Engineer: The target is the immunity protein Imm1 from Bacillaceae, or possibly one domain of it: MMKYSYKEFSPSLLAQIKEIEESLKEPIALLLKKYKSVFAEKNIDFGAGLEIEGENHFTPGYNSVVVIGITEEDDELLDLYMITIWKCERTWLGMPVSKNIPGCKITGELVEESVKEVLLELEEHIEEIWKED

The starting design is a 64-residue minibinder: SELSEELESLKTRLARAKRDLEELSPFRNGGMVRIKDWKERLKKSIKRIKQEIKEVEAEIAAAQ

A model of the two together, with the target as the first chain:
């Protein structure tokens, strides 16, 4: 993850984050469609998506991730795999904190991989699960 | 021993389930129905695994 301090939070960084998030939506939907059919052959439910918590990218608590999840018909989650795209949080002495206390800083972390590399990483993970049962 | 191996396996499964639930915890409101479903499945698994650990620990204690 590439780290950013609050003073580096710029309109160009915001545009970069939004472009990555937007670029992932269609490929993830295609990946979901492909693998939902593949895993249905084994009676396994496949889920995938870009999940976002928060509305403002530069407000602590914002979190965007690509996630996949695989469940059996019963109540067990077989696998969960997440790649963080952008996360904005408060830190104190380099550690995440939930409260705004004296000495806290606002920081961001951006995925270093390209959109193509993220998608490749997801598919490699999914194919590995398929081999395992 | 078989009980000791079972206990270690259960503890590993519990730690994984707790980590997964913590990773999903930030995604609270308006998330996909699927995320909510996954959280509920993890909570049930954690509860079940904790009970299984208690039962195996009791068996070990009884065997001394």
């Amino acid at each position: 993850m590439m780290k950013y301090s609050y003073k580096e939070f710029s309109p160009s960084l915001l545009a970069q984050i939004k472009e990555i998030e937007e670029s992932l939506k269609e490929p993830i939907a295609l990946l979901l469609k492909k693998y939902k059919s593949v895993f249905a052959e084994k009676n396994i439910d496949f889920g995938a998506g870009l999940e976002i918590e928060g509305e403002n990218h530069f407000t602590p608590g914002y979190n965007s991730v690509v996630v996949i999840g695989i469940t059996e018909e019963d109540d067990e989650l077989l696998d969960l795999y997440m790649i963080t795209i952008w996360k904005c949080e408060r830190t104190w002495l380099g550690m995440p904190v939930s409260k705004n206390i004296p000495g806290c800083k606002i920081t961001g972390e951006l995925v270093e991989e390209s959109v193509k590399e993220v998608l490749l990483e997801l598919e490699e993970h999914i194919e590995e699960i398929w081999k395992e049962d | 021993s078989e009980l000791s191996e079972e206990l270690e396996s259960l503890k590993t499964r519990l730690a994984r389930a707790k980590r997964d639930l913590e990773e999903l915890s930030p995604f609270r409101n308006g998330g996909m129905v699927r995320i909510k479903d996954w959280k509920e499945r993890l909570k049930k698994s954690i509860k079940r695994i904790k009970q299984e650990i208690k039962e195996v620990e009791a068996e070990i204690a009884a065997a001394q």

Where does it sit?

Analyst: Two helices and their connecting loop lie against the target's strands. The site mixes hydrophobic residues, including V65, V67, L77, L80 and M82, with acidic ones such as E51, E53, D75 and D79. Every structure and binding outcome here is computed, and none is measured.

Engineer: The first step is R34L, in the binder's second helix. Good or bad for binding?

Analyst: Good, by prediction. R34 forms a salt bridge with the target's D45 and rests on G47, but lies near the like charge of the target's K36. Leucine instead packs against A48, E51 and V67, and its backbone hydrogen-bonds to E51. A nonpolar side chain seems to settle better on these strands. This variant becomes the incumbent, the best design so far.

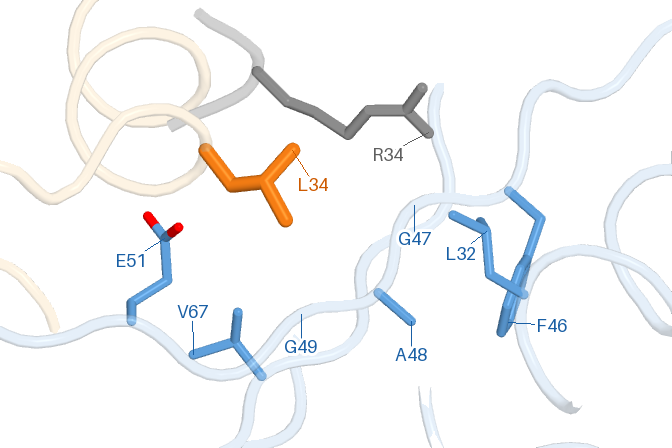
R34L, with the old side chain gray, the new one orange and target residues, including G47, A48, E51 and V67, blue. These views use one predicted model apiece and draw its polar contacts as dashes; the text follows the consensus of the predictions, so the two can differ.

Engineer: Suppose F27A were present, in the loop. Would this become a poorer binder?

Analyst: Yes, a far poorer one in the prediction. F27 covers the target's N63, V65 and M82, whereas alanine only grazes E53. A methyl group presumably leaves that largely hydrophobic patch exposed. F27 stays.

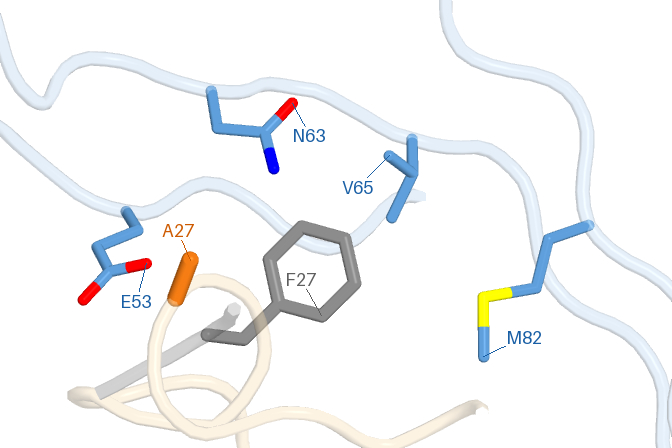
F27A beside target residues E53, N63, V65 and M82.

Engineer: What is the expected affinity change for F27I?

Analyst: A large predicted decrease. Isoleucine keeps the contact with the target's M82 but misses N63 and V65, and the binder's I35 loses V67. Hydrophobicity alone appears insufficient without the ring's reach and flat face.

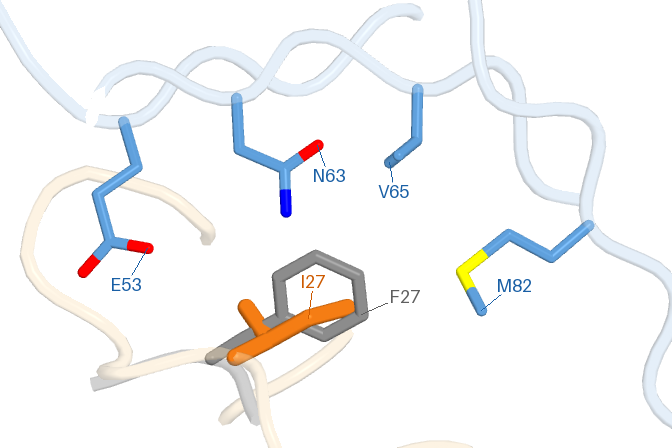
F27I with the target's E53, N63, V65 and M82.

Engineer: Gain, loss or no change from I35Q, in the second helix?

Analyst: A large predicted loss. I35 packs against the target's E51 and V67 and makes a backbone hydrogen bond to E51. With glutamine, no reliable binding arrangement emerges, so its contacts cannot be described. Burying a polar amide against valine may be too costly. I35 stays.

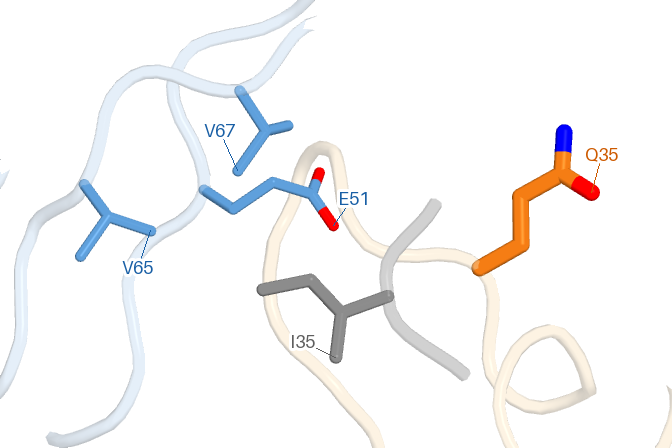
I35Q laid onto the earlier design's pose, with target residues E51, V65 and V67.

Engineer: Claim: the F27W variant binds better than the incumbent. Agree or disagree?

Analyst: Disagree; it is predicted to bind far worse. Tryptophan retains the target's N63, V65 and M82 and adds E53, so its own contacts don't explain the drop. However, the binder's M32 loses N63 and I35 loses V67, suggesting that the larger ring unsettles its neighbours.

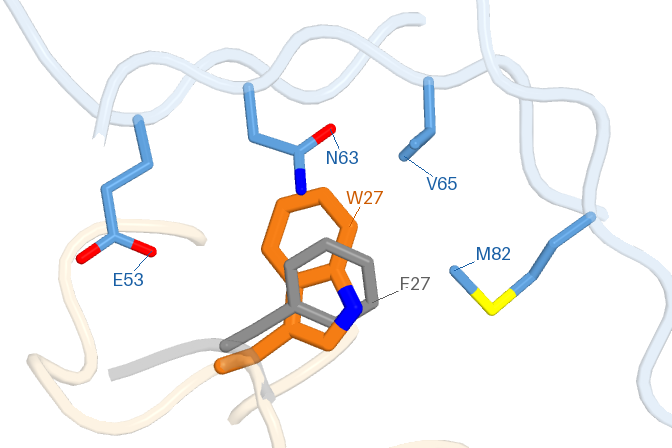
F27W alongside the target's E53, N63, V65 and M82.

Engineer: Is E23I, in the first helix, good or bad for binding?

Analyst: Good, according to the model. E23 lies against the target's M82, while isoleucine contacts both L80 and M82, although the binder's L24 loses M82. Replacing a carboxylate with hydrocarbon plausibly suits these oily side chains. The incumbent now carries R34L and E23I.

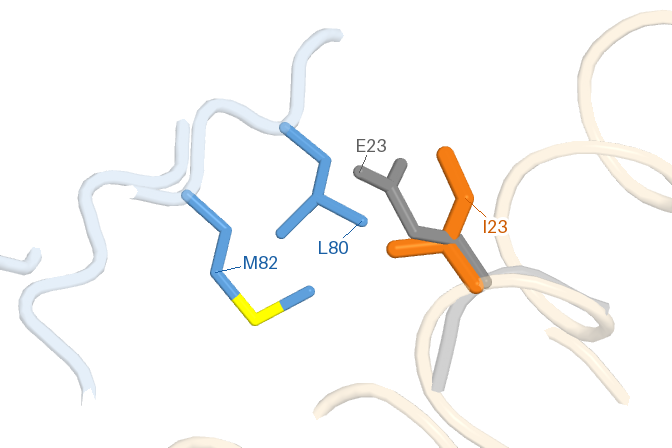
E23I next to target residues L80 and M82.

Engineer: Suppose we add D20F, a turn earlier in that helix. Would binding be poorer?

Analyst: No, it is predicted to be better. D20 touches only the target's L80, while phenylalanine spans L77, L78, D79 and L80. The swap probably helps by covering the leucines and removing a negative charge near D79.

Other contacts shift too. The binder's R16 gains a salt bridge with E76, and G30 a backbone hydrogen bond to E53. The binder's I23 loses M82, R41 its hydrogen bond to D75's backbone, and R48 a salt bridge with E76. D20F joins the incumbent.

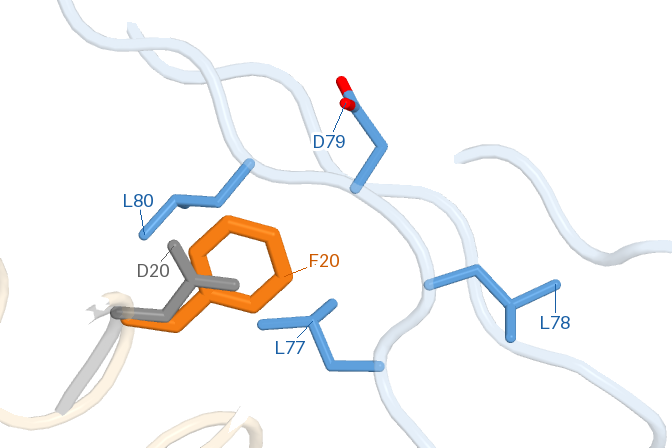
D20F with the target's L77, L78, D79 and L80.

Engineer: What affinity change is expected for I49L, in the second helix?

Analyst: None to speak of is predicted. I49 only brushes the target's E76, and leucine makes no consistent contact. The binder's G30 loses its bond to E53, at no evident cost. Position 49 seems too peripheral for this swap to matter, so the incumbent stands.

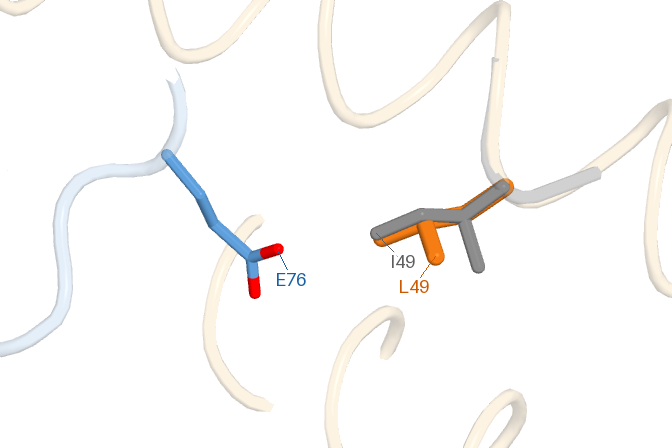
I49L and target residue E76.

Engineer: Gain, loss or no change from R28P, in the loop?

Analyst: No predicted change. R28 has a backbone hydrogen bond to the target's E53, whereas proline packs against it. The binder's F27 gains I52 and E53, and N29 gains a hydrogen bond to E53, while G30 loses its bond and M32 loses E53 and N63. These exchanges appear to balance, and R28 stays.

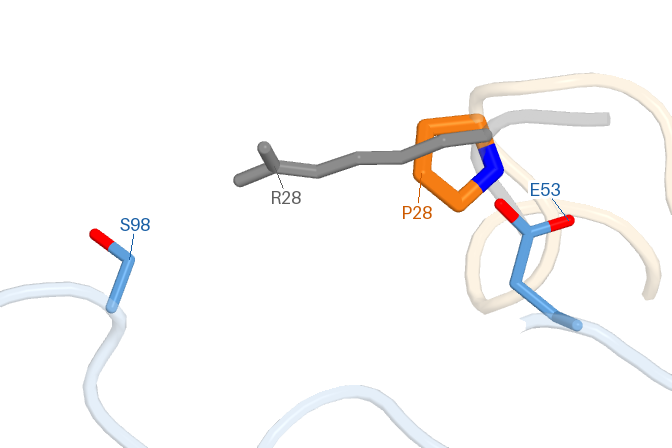
R28P near the target's E53 and S98.

Engineer: Claim: G31N, also in the loop, improves on the incumbent. Agree or disagree?

Analyst: Disagree; the prediction is about equal. Glycine and asparagine both just skim the target's I52. The binder's N29 gains packing against E53 as G30 loses its bond there. The added amide seems to find no useful partner, and G31 stays.

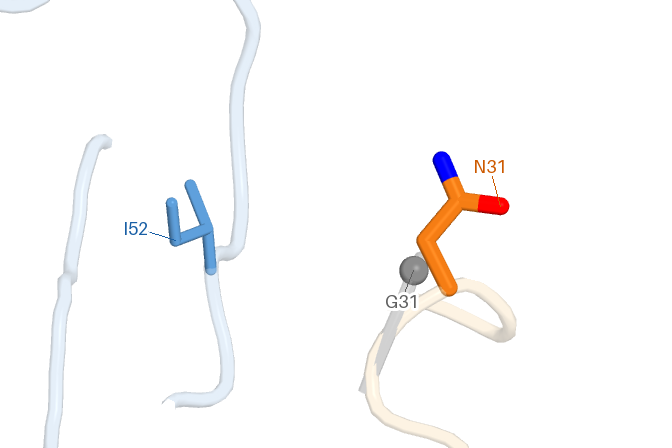
G31N beside target residue I52.

Engineer: Good or bad for binding: R28E?

Analyst: Neither, as modelled. Glutamate keeps the backbone hydrogen bond to the target's E53, though the binder's G30 loses its own. Reversing the charge beside an acidic residue might seem risky, but this contact uses the main chain, which may explain the tolerance. The incumbent stands.

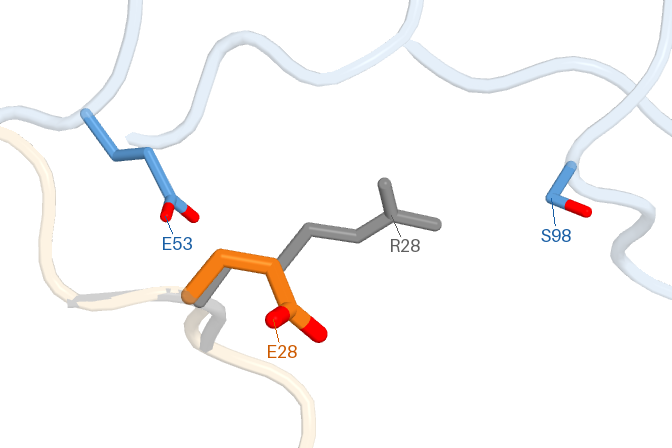
R28E with target residues E53 and S98.

Engineer: Suppose R48K were present, in the second helix. Would the binder be poorer?

Analyst: No, it is predicted to be about as good as before. R48 pairs with the target's D75 in the starting design, but has no lasting target contact in the incumbent. Lysine has none either and preserves the charge, so little seems at stake. R48 stays.

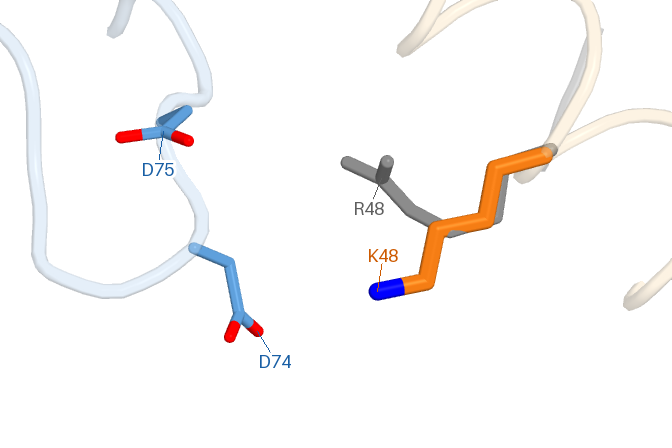
R48K with the target's D74 and D75.

Engineer: What is the expected affinity change for L34F?

Analyst: A predicted decrease. Phenylalanine keeps the target's A48 but loses leucine's packing and backbone hydrogen bond with E51. The binder's V33 also loses its bond to E51, and new contacts from I23 and F27 don't compensate. The ring may be too bulky to let the backbone lie close to the strand. L34 stays.

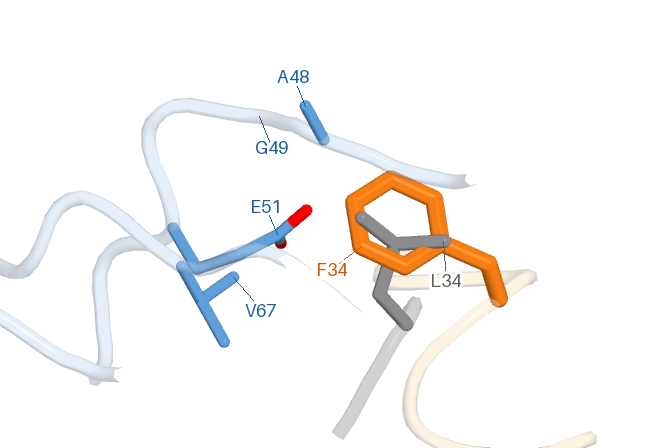
L34F among target residues A48, G49, E51 and V67.

Engineer: Gain, loss or no change from L34R, restoring the starting residue?

Analyst: A predicted loss. Arginine rests on the target's G47, hydrogen-bonds to A48's backbone and forms a salt bridge with E51. Yet the binder's backbone bonds to E51 from positions 33 and 34 disappear, as with phenylalanine. Leucine's compact fit seems worth more than the charge pair, and it stays.

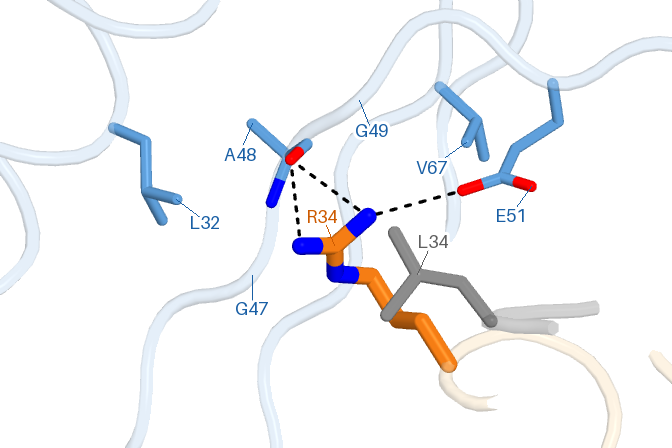
L34R with target residues including G47, A48, E51 and V67.

Engineer: Claim: W38R, in the second helix, binds better than the incumbent. Agree or disagree?

Analyst: Disagree; predicted binding is far worse. W38 lies across the target's G47, V67, I68, G69, L77 and L80. Glycines have no side chains, so they likely leave a shallow hollow suited to a broad ring. Arginine makes only glancing contacts in that area, and a new salt bridge from the binder's R41 to the target's D45 doesn't rescue it. W38 stays.

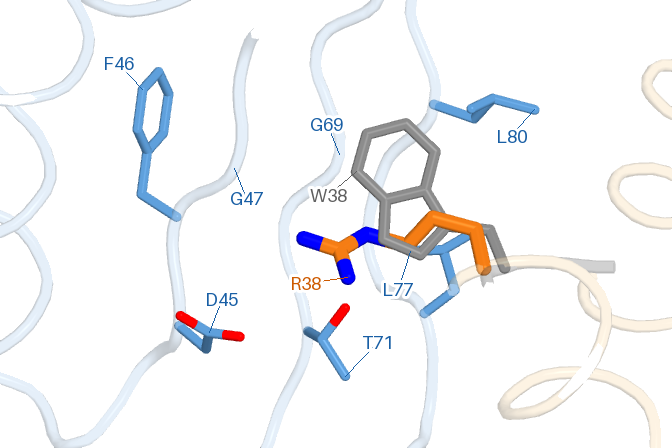
W38R with target residues including G47, G69, L77 and L80.

Engineer: Is F20E good or bad for binding?

Analyst: Bad, the model indicates. Glutamate keeps the target's L77 and L80 but gives up L78 and D79. Like the original aspartate, it offers less nonpolar surface and puts negative charge near D79, which probably explains why both trail phenylalanine. F20 stays.

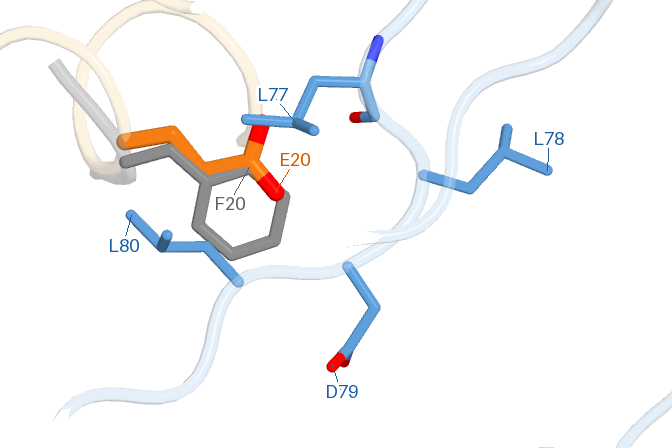
F20E beside the target's L77, L78, D79 and L80.

Engineer: Suppose R28I were present. Would that make a poorer binder?

Analyst: No, about as good, by prediction. Isoleucine preserves the backbone hydrogen bond to the target's E53. With arginine, proline, glutamate and isoleucine all comparable, this side chain appears to contribute little. The incumbent stands.

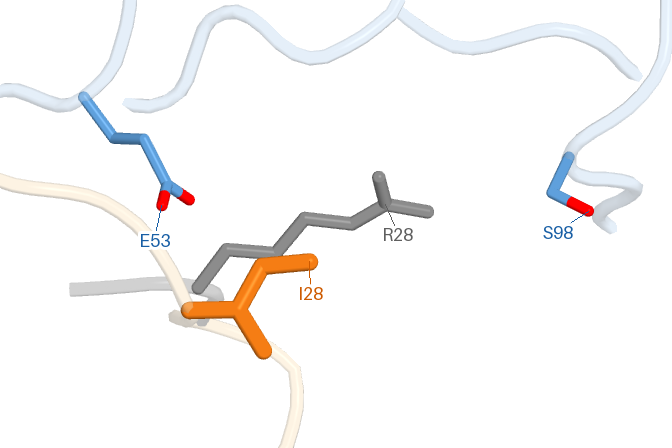
R28I near target residues E53 and S98.

Engineer: What affinity change is expected for F27I, now with I23 and F20 present?

Analyst: A predicted decrease, clear though less severe than before. Isoleucine again holds only the target's M82, missing N63 and V65, and the binder's I35 again loses V67. The binder's M32 picks up V65, which may partly fill the gap. F27 stays.

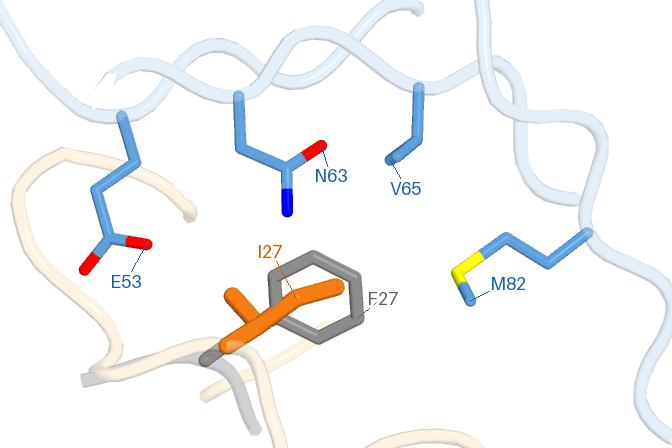
F27I in the incumbent carrying I23 and F20, with target residues E53, N63, V65 and M82.

Engineer: Which design comes out best overall?

Analyst: The one carrying R34L, E23I and D20F. It is predicted to bind far better than the start, with a confidently modelled interface. Its sequence is: SELSEELESLKTRLARAKRFLEILSPFRNGGMVLIKDWKERLKKSIKRIKQEIKEVEAEIAAAQ

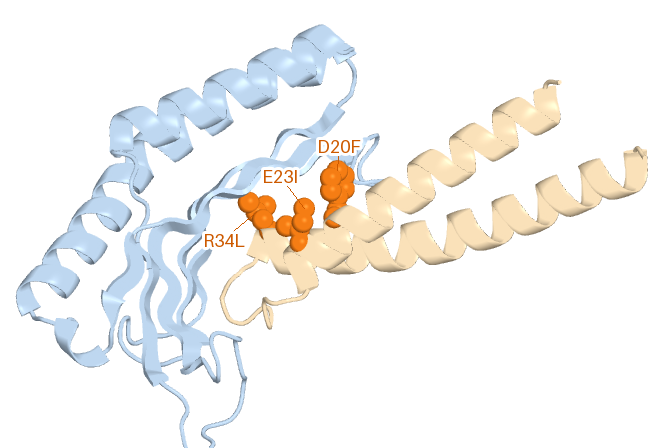
The whole final complex, with the target pale blue, the binder pale orange and side chains differing from the start as orange spheres.

Engineer: So what does this target want from a binder?

Analyst: The predictions favor well-fitted hydrophobic side chains, despite the site's many acidic residues. The binder's W38 supplies a broad ring over the target's G47, G69 and nearby nonpolar residues. Position 27 needs phenylalanine's fit against N63, V65 and M82, and I35 provides nonpolar packing on V67. Leucine suits position 34, where it goes with backbone hydrogen bonds to E51. On the first helix, aromatic F20 covers the target's L77 through L80, and aliphatic I23 meets L80.

The predictions argue against acids at binder positions 20 and 23, glutamine at 35, arginine at 34 or 38, and extra bulk at 27 or 34. Shrinking F27 is also disfavored. Positions 28, 31, 48 and 49 tolerate the swaps tried, with no predicted benefit.